Biochemist: Which surface does this antibody Fv cover on its target, a bacterial blue (type 1) copper domain-containing protein?

The target: MTEKASIEIKNFAFVPKTLTVKKGTAITFTNQDPVGHTATADDGSFDTGLIAAGESESVTFDKAGIYTYHCAPHPYMKATIVVE

The starting Fv: VH: QVQLQQSGADLVRPGASVKLSCTASGFNLINFHVHWVKQRPEQGLEWIGRIKPSNENTKYAPKFQDKATLTADTSSNTAYLQLSSLTSEDTAVYYCGRLQYHGSWGQGTTLTVSS VL: DIVMTQSQKLMSTSVGDRVSITCKASQIDSFYVAWYQQKPGQSPKPLIYLVTKRATGVPDRFTGSGSGTDFTLTINNVQSDDLADYFCLQAFSKRLTFGAGTKLELK

Co-folded model of the target and the binder:
Amino acid sequence: MTEKASIEIKNFAFVPKTLTVKKGTAITFTNQDPVGHTATADDGSFDTGLIAAGESESVTFDKAGIYTYHCAPHPYMKATIVVE
Amino acid sequence: QVQLQQSGADLVRPGASVKLSCTASGFNLINFHVHWVKQRPEQGLEWIGRIKPSNENTKYAPKFQDKATLTADTSSNTAYLQLSSLTSEDTAVYYCGRLQYHGSWGQGTTLTVSS
Amino acid sequence: DIVMTQSQKLMSTSVGDRVSITCKASQIDSFYVAWYQQKPGQSPKPLIYLVTKRATGVPDRFTGSGSGTDFTLTINNVQSDDLADYFCLQAFSKRLTFGAGTKLELK
């Protein structure tokens, strides 16, 4: 069974700012802001692309590790996913 | 290193269909959107559409809605562009790419449609 | 759809010159403007993203600027290796639109 988790994008922030999941988890990013955002890995390992207002995009994490990421147009928006 | 390897050049007759491939190495295709672009020498670059390989969600430019079909196979890390009812207007170089932040493009596939 | 207009189709220049290639968007929204270089027989290569940020390995003589609807790629101290087509790109609405390109050639 595939584990699932959620991250909300609201008020120019990722919520929660740090999320711990198991290997194989699919994480859904849901944009609740009126402007577009991305979830873009700092190491280049994933990029949701532009998530329009009210839309969602998912990323699957198959490898254990610590993944820092940001919003590309708003790089001060930073967060972390820990994969165990 | 991030790389997109496209299938080789193809020569096809009008009315046929063709399926072009784009295989990723150095990253998992499932974690990115894949875009396809058509380039003719005097027409510039035209966006065909994009696919989200994880669920095969697609979006097409209106011009290509009835011409192109995008699919992906995450187990082989490969995206596909199928073009149907080929005419001489489909003669072009076709690129696949991650065209967003830090975009990467494949080397291109030349398609020639000849009567 | 957002239209990206490159009014200069062809520019001739000399080694050492400064050139500016312009791109105008049909609507205001500028944070996803990028610039790509394409040499004959090759795929496009990223130069600039997010209006002003140089892609990895791009020399600092390539600079991007702009705001609102008006965007510019500037090449300082043009080299013979800069012979190429230059394209702007916009991704405002999950669709991509490209400028028609500007061909840079040496005299």
């Amino acid at each position: 069974m595939t584990e699932k988790a959620s991250i909300e994008i609201k008020n120019f922030a990722f919520v929660p700012k740090t999320l711990t999941v198991k290997k194989g988890t699919a994480i859904t990013f849901t944009n609740q802001d009126p402007v577009g955002h991305t979830a873009t890995a700092d190491d280049g390992s994933f990029d949701t692309g532009l998530i329009a207002a009210g839309e969602s995009e998912s990323v699957t994490f198959d490898k254990a590790g610590i993944y820092t990421y940001h919003c590309a147009p708003h790089p001060y928006m930073k967060a972390t996913i820990v994969v165990e | 290193q991030v790389q997109l390897q496209q299938s080789g050049a193809d020569l096809v007759r009008p009315g046929a269909s063709v399926k072009l491939s784009c295989t990723a190495s150095g990253f998992n295709l499932i974690n990115f959107h894949v875009h396809w672009v058509k380039q003719r020498p005097e027409q510039g670059l035209e966006w065909i559409g994009r696919i989200k390989p994880s669920n095969e969600n697609t979006k097409y430019a209106p011009k290509f809605q009835d011409k192109a079909t995008l699919t992906a196979d995450t187990s082989s890390n490969t995206a596909y562009l199928q073009l149907s009812s080929l005419t001489s207007e489909d003669t072009a170089v076709y690129y696949c790419g991650r065209l967003q932040y830090h975009g990467s493009w494949g080397q291109g596939t030349t398609l020639t449609v000849s009567s | 759809d957002i239209v990206m207009t490159q009014s200069q189709k062809l520019m001739s220049t000399s080694v050492g010159d400064r050139v500016s290639i312009t791109c105008k968007a049909s609507q205001i929204d500028s944070f996803y403007v990028a610039w790509y270089q394409q040499k004959p027989g090759q795929s496009p290569k990223p130069l600039i993203y997010l209006v002003t940020k140089r892609a990895t390995g791009v020399p600092d003589r390539f600079t991007g600027s702009g705001s609102g609807t008006d965007f510019t790629l500037t090449i300082n101290n043009v080299q013979s290796d800069d012979l190429a087509d230059y394209f702007c790109l916009q991704a405002f609405s999950k669709r991509l639109t490209f400028g028609a390109g500007t061909k840079l050639e040496l005299k």

Structural biologist: It covers several loops and neighbouring strands, a mix of nonpolar side chains, acidic ones and exposed backbone. All structures and binding changes here come from computational prediction, not measurement. HC and LC mark the antibody's heavy and light chains, each numbered sequentially.

Biochemist: With the starting Fv as the incumbent, the design to beat, what do LC Y32→Q and LC K94→Y do?

Structural biologist: Predicted affinity falls. LC Y32 lies against target L50 and P73, while LC K94 pairs with target E55 and E57. Losing the ring or the charge could matter, but the mutant cannot be placed reliably.

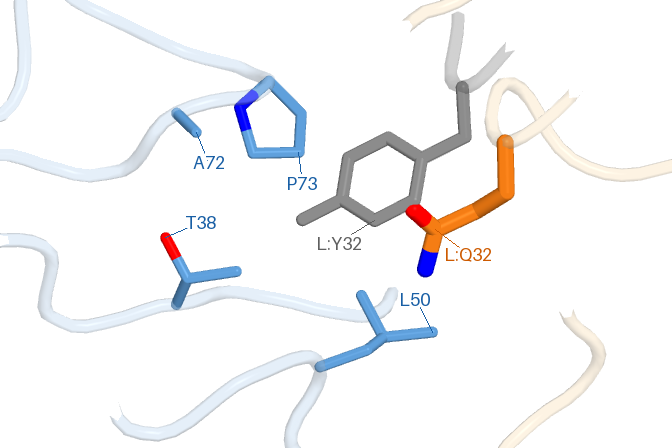
LC Y32→Q, with the old side chain gray, the new one orange, and target residues including L50 and P73 blue. Each close-up shows one of several predicted models, with close polar atoms joined by dashes; the text follows the consensus of the predictions, so the two can differ.

Biochemist: And HC N31→Q with LC Y32→L?

Structural biologist: Predicted binding is sharply reduced. HC N31, in CDR-H1, rests on target F46 and V59 and hydrogen-bonds to the backbone of T60. Glutamine may be too long for that niche, though the pose is uncertain and the LC ring is also gone.

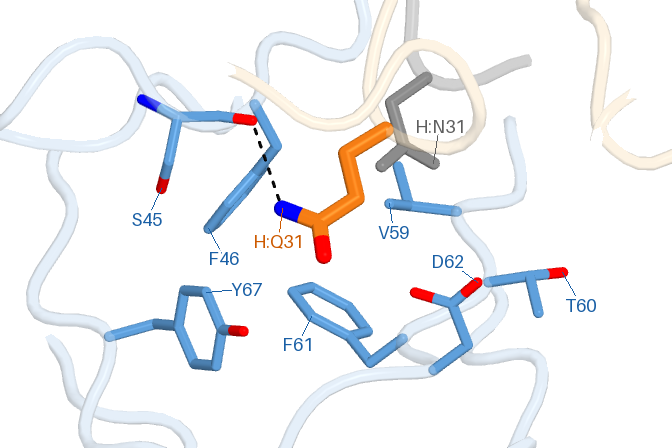
HC N31→Q beside target F46, V59 and T60.

Biochemist: What about HC N31→S plus HC Y101→M?

Structural biologist: The pair is predicted to destabilize the complex. Serine may not reach as asparagine does, and methionine replaces a ring lying on target T40 and A72. Without a dependable pose, either explanation is tentative.

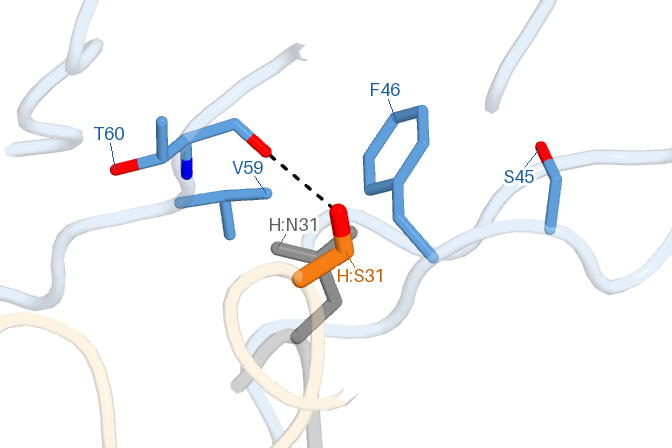
HC N31→S near target F46, V59 and T60.

Biochemist: How do HC H33→F and LC K94→F fare?

Structural biologist: Predicted affinity is lower. HC H33 hydrogen-bonds to target E57, also a partner of LC K94. The new contacts are unresolved, but phenylalanine offers a carboxylate neither a donor nor a charge.

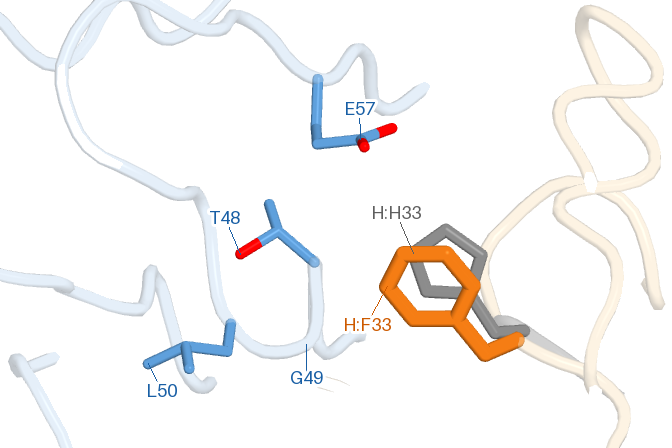
HC H33→F with target T48, G49, L50 and E57.

Biochemist: What happens with LC Y32→G alone?

Structural biologist: Predicted binding is essentially unchanged. Glycine gives up the packing on target L50 and P73, but LC F31 now meets target L50 and HC Y101 reaches target T38, perhaps compensating. The tyrosine appears dispensable.

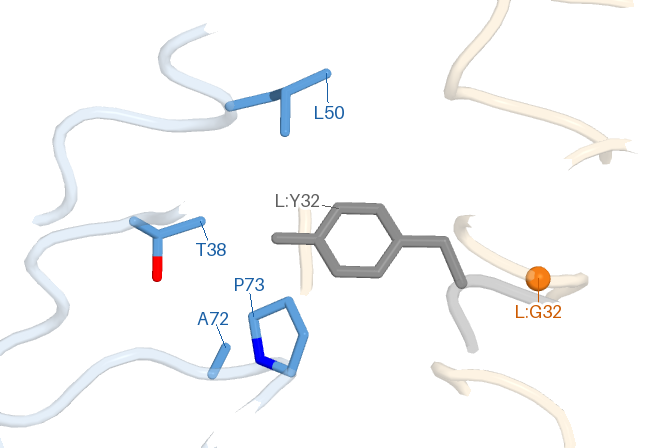
LC Y32→G opposite target L50 and P73.

Biochemist: And HC F32→H together with LC K94→F?

Structural biologist: Predicted affinity drops, and the pose becomes uncertain. HC F32 normally covers target S45, F46 and D47, which a more polar ring may suit less. Yet every mutant replacing LC K94 has lost ground, so its missing salt bridges are also suspect.

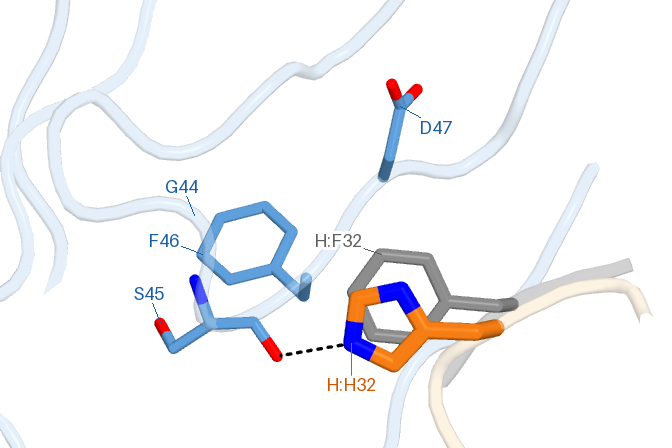
HC F32→H against target S45, F46 and D47.

Biochemist: What of HC Y101→F with LC L50→F?

Structural biologist: Predicted affinity holds about level. HC F101 keeps target A72 but loses T40, while LC F50 extends from target A72 to P73. These shifts may cancel, and the starting Fv remains the incumbent.

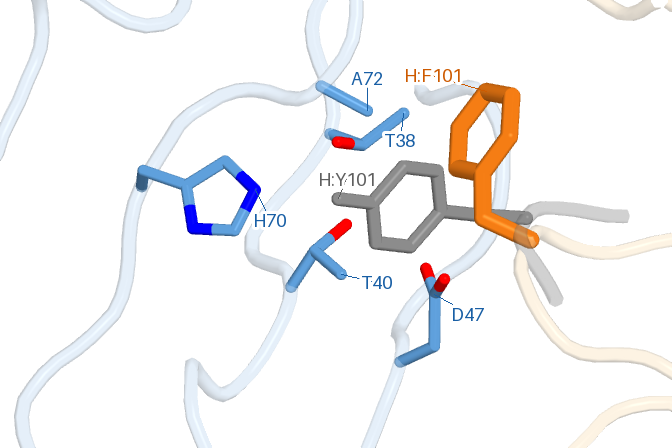
HC Y101→F near target T40 and A72.

Biochemist: How about HC H33→R and HC S54→L?

Structural biologist: Predicted affinity rises, making this the incumbent. Histidine only hydrogen-bonds to target E57; the longer arginine forms a salt bridge there, lies over G49 and bonds to the backbone of T48 and L50. Leucine covers target S58 and V59, where serine has no lasting contact. Both plausibly help. Elsewhere, HC I30 gains target T60 and HC Y101 gains target T38, while LC K94 releases target E57.

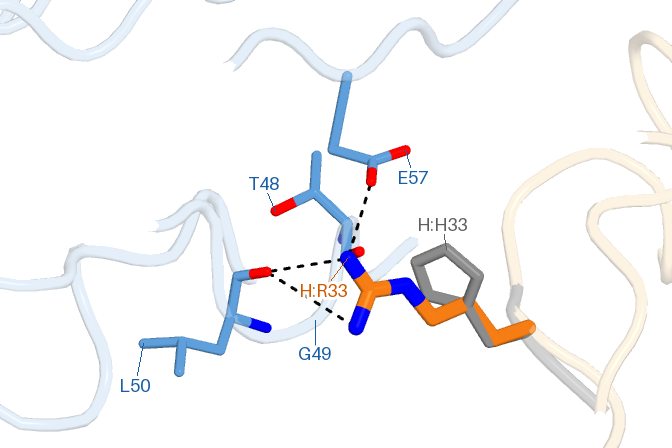
HC H33→R among target T48, G49, L50 and E57.

Biochemist: On that background, what does HC Y101→T do?

Structural biologist: There is little change in predicted binding. Threonine keeps target A72 and trades packing on T38 and G49 for a hydrogen bond to D47, apparently an even exchange. Tyrosine stays.

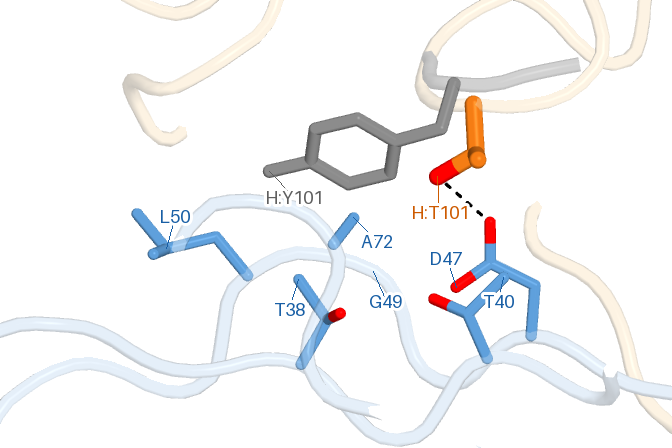
HC Y101→T with target T38, D47, G49 and A72.

Biochemist: And HC R33→Q with HC L54→V?

Structural biologist: Predicted binding is reduced. Neutral glutamine retains only the backbone bond to target T48, valine merely grazes target S58 and T60, and HC I30 loses its contact. Reach seems to matter, although the mutations cannot be separated.

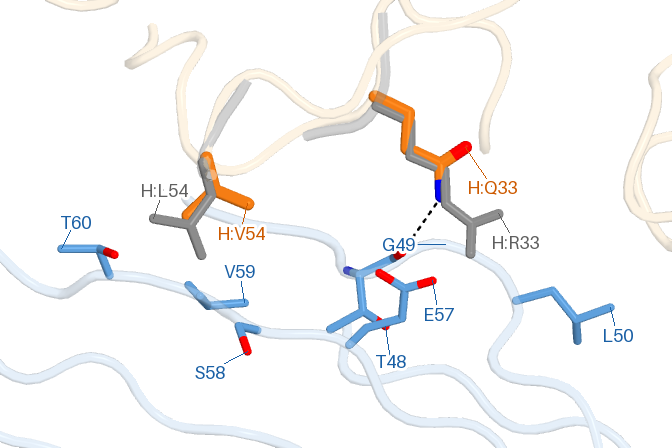
HC R33→Q and HC L54→V near target T48, E57, S58 and V59.

Biochemist: What comes of HC Y101→K plus LC R95→P?

Structural biologist: They are predicted to destabilize the complex. Lysine leaves target T38, G49 and A72 for H70, and HC H102 meets target G44. Neither residue at LC 95 steadily touches the target.

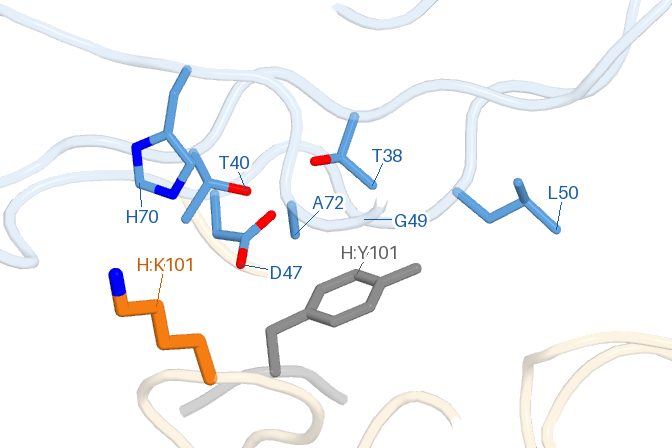
HC Y101→K beside target T38, H70 and A72.

Biochemist: Suppose HC Y101→K comes with HC K52→R instead?

Structural biologist: Predicted affinity is about the same, so neither is kept. HC R52 preserves the salt bridge to target E57, and HC K101 now hydrogen-bonds to target H70. Lysine is thus tolerable here, hinting that the previous mutant suffers from proline constraining CDR-L3, unless HC R52 compensates.

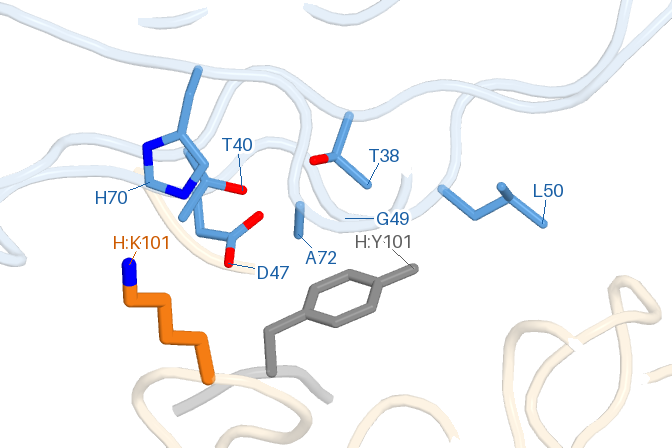
HC Y101→K near target T40, H70 and A72.

Biochemist: What about HC N57→R and LC A91→L?

Structural biologist: Predicted binding is improved, and both join the incumbent. The contacts don't explain why: HC 57 has no consistent partner before or after, and LC 91 still only brushes target L50. HC K52 swaps its salt bridge with target E57 for a backbone bond to S58.

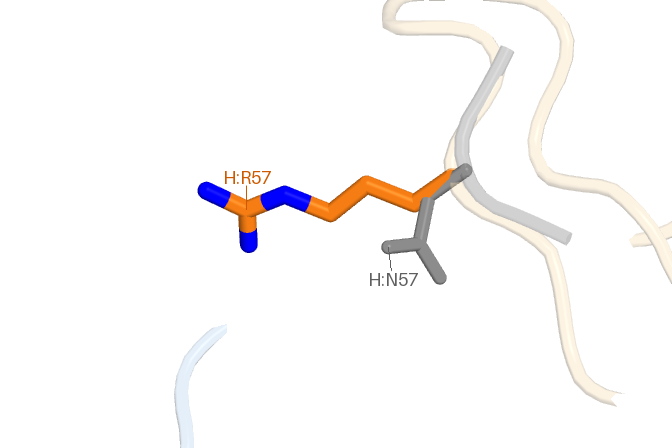
HC N57→R, with no target residue near enough to show.

Biochemist: And HC N55→D with LC Y32→W?

Structural biologist: Predicted affinity is higher, so both carry forward. Tryptophan keeps target L50 and P73 and spreads onto G36 and T38. HC N55 skims target E57, and aspartate puts a like charge beside it. The broader ring probably outweighs that repulsion, though neither mutation is tested alone.

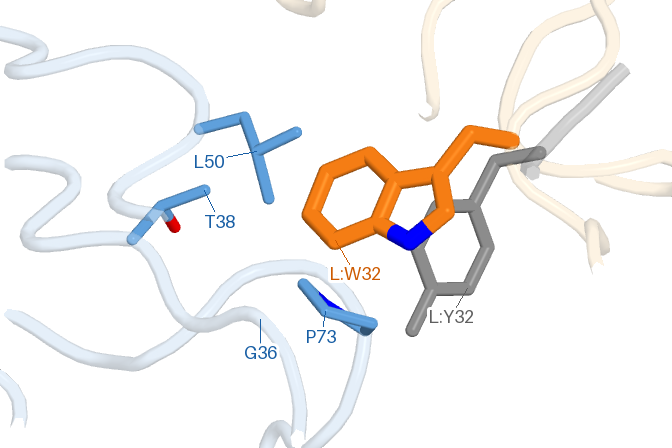
LC Y32→W against target G36, T38, L50 and P73.

Biochemist: How do HC F32→I and LC L91→M compare?

Structural biologist: Predicted affinity falls steeply. Branched isoleucine scarcely reaches target F46 and D47, where the flat ring spans S45 through D47. Methionine loses the faint touch on target L50, and a new bond from HC R98 to target G44's backbone doesn't compensate. The lost ring is the likelier cause.

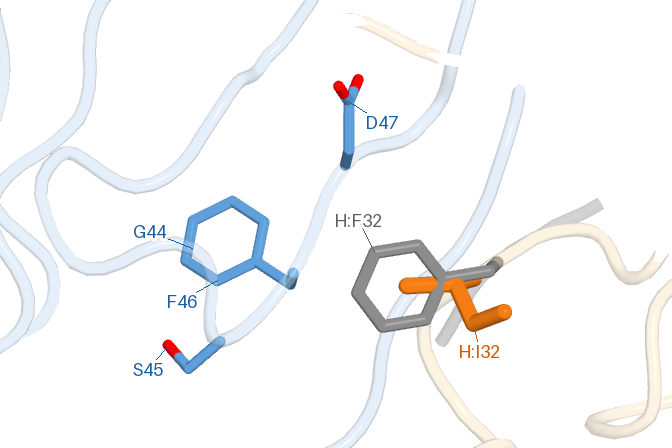
HC F32→I beside target S45, F46 and D47.

Biochemist: What do HC Q100→Y and LC F92→L give?

Structural biologist: Predicted binding is effectively unchanged, and the incumbent stands. Either side chain at HC 100 rests on target G49, and either at LC 92 just grazes target L50, suggesting tolerant positions.

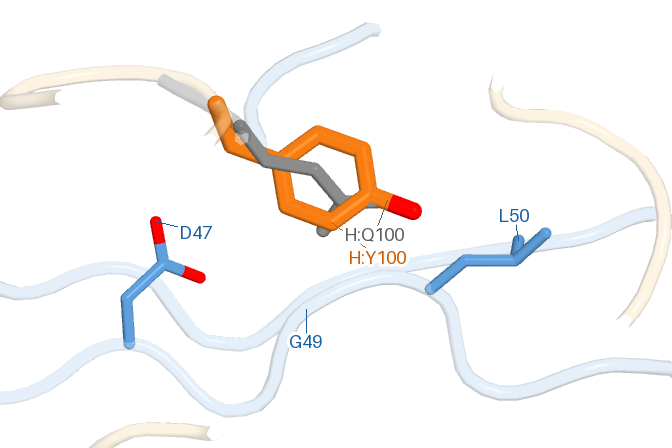
HC Q100→Y with target D47, G49 and L50.

Biochemist: And HC F32→K plus HC L54→W?

Structural biologist: This mutant is predicted to destabilize the complex severely, leaving no trustworthy pose. Lysine puts a flexible, charged chain where a ring packs, and tryptophan may be too bulky for leucine's place on target S58 and V59.

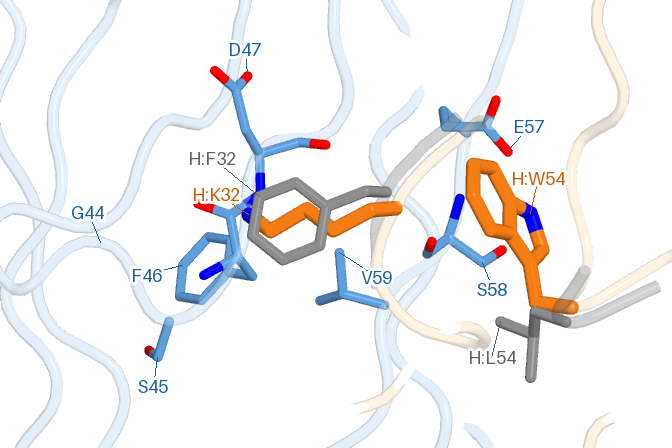
HC F32→K and HC L54→W overlaid on the incumbent's pose, near target F46, D47, S58 and V59.

Biochemist: What does LC D29→V do?

Structural biologist: It is predicted to stabilize the complex and is kept. Neither residue holds a target contact, so the cause is unclear. Removing negative charge facing an acidic surface, or reshaping CDR-L1, might contribute.

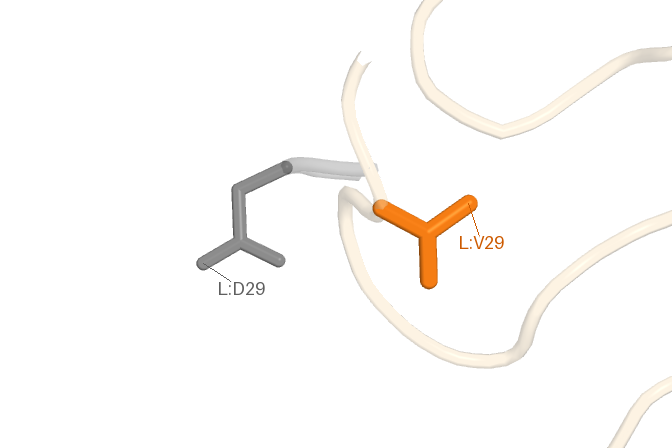
LC D29→V, with the previous binder overlaid on the new pose and no target residue close enough to draw.

Biochemist: Which design is best overall?

Structural biologist: The one carrying HC H33→R, S54→L, N55→D and N57→R, with LC D29→V, Y32→W and A91→L. Its predicted affinity is far higher than the starting Fv's, and its interface is modelled confidently.

Its sequence: VH: QVQLQQSGADLVRPGASVKLSCTASGFNLINFRVHWVKQRPEQGLEWIGRIKPLDERTKYAPKFQDKATLTADTSSNTAYLQLSSLTSEDTAVYYCGRLQYHGSWGQGTTLTVSS VL: DIVMTQSQKLMSTSVGDRVSITCKASQIVSFWVAWYQQKPGQSPKPLIYLVTKRATGVPDRFTGSGSGTDFTLTINNVQSDDLADYFCLQLFSKRLTFGAGTKLELK

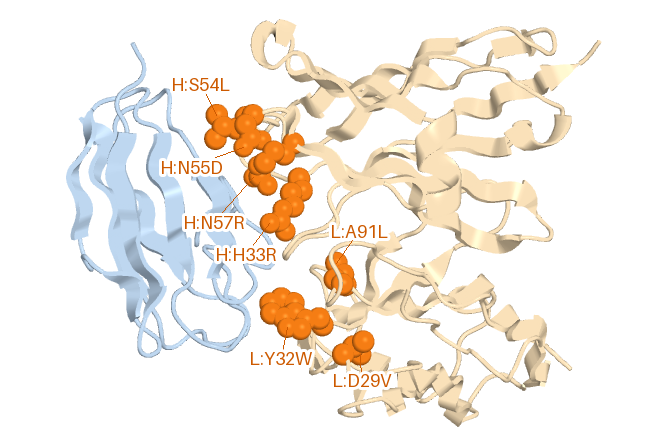
The final complex, with the target pale blue, the binder pale orange and mutated side chains as orange spheres.

Biochemist: So what does this target want from a binder?

Structural biologist: The predictions favor a CDR-H1 fitted along target S45 to L50: asparagine at HC 31, pairing backbones with target D47; phenylalanine at HC 32; and arginine at HC 33, reaching both target backbone and E57. They also favor leucine at HC 54 over target S58 to T60, and tryptophan at LC 32 across target L50 and P73. Positive charges suit the glutamates: in the final model, HC R57 pairs with target E57 and LC K94 with target E55.

HC 100 and 101 are more forgiving, and valine is preferred to aspartate at LC 29. Avoid replacing the HC 32 phenylalanine, resizing HC 31 or 54, or removing the glutamates' partners, remembering that most of this evidence comes from paired mutations.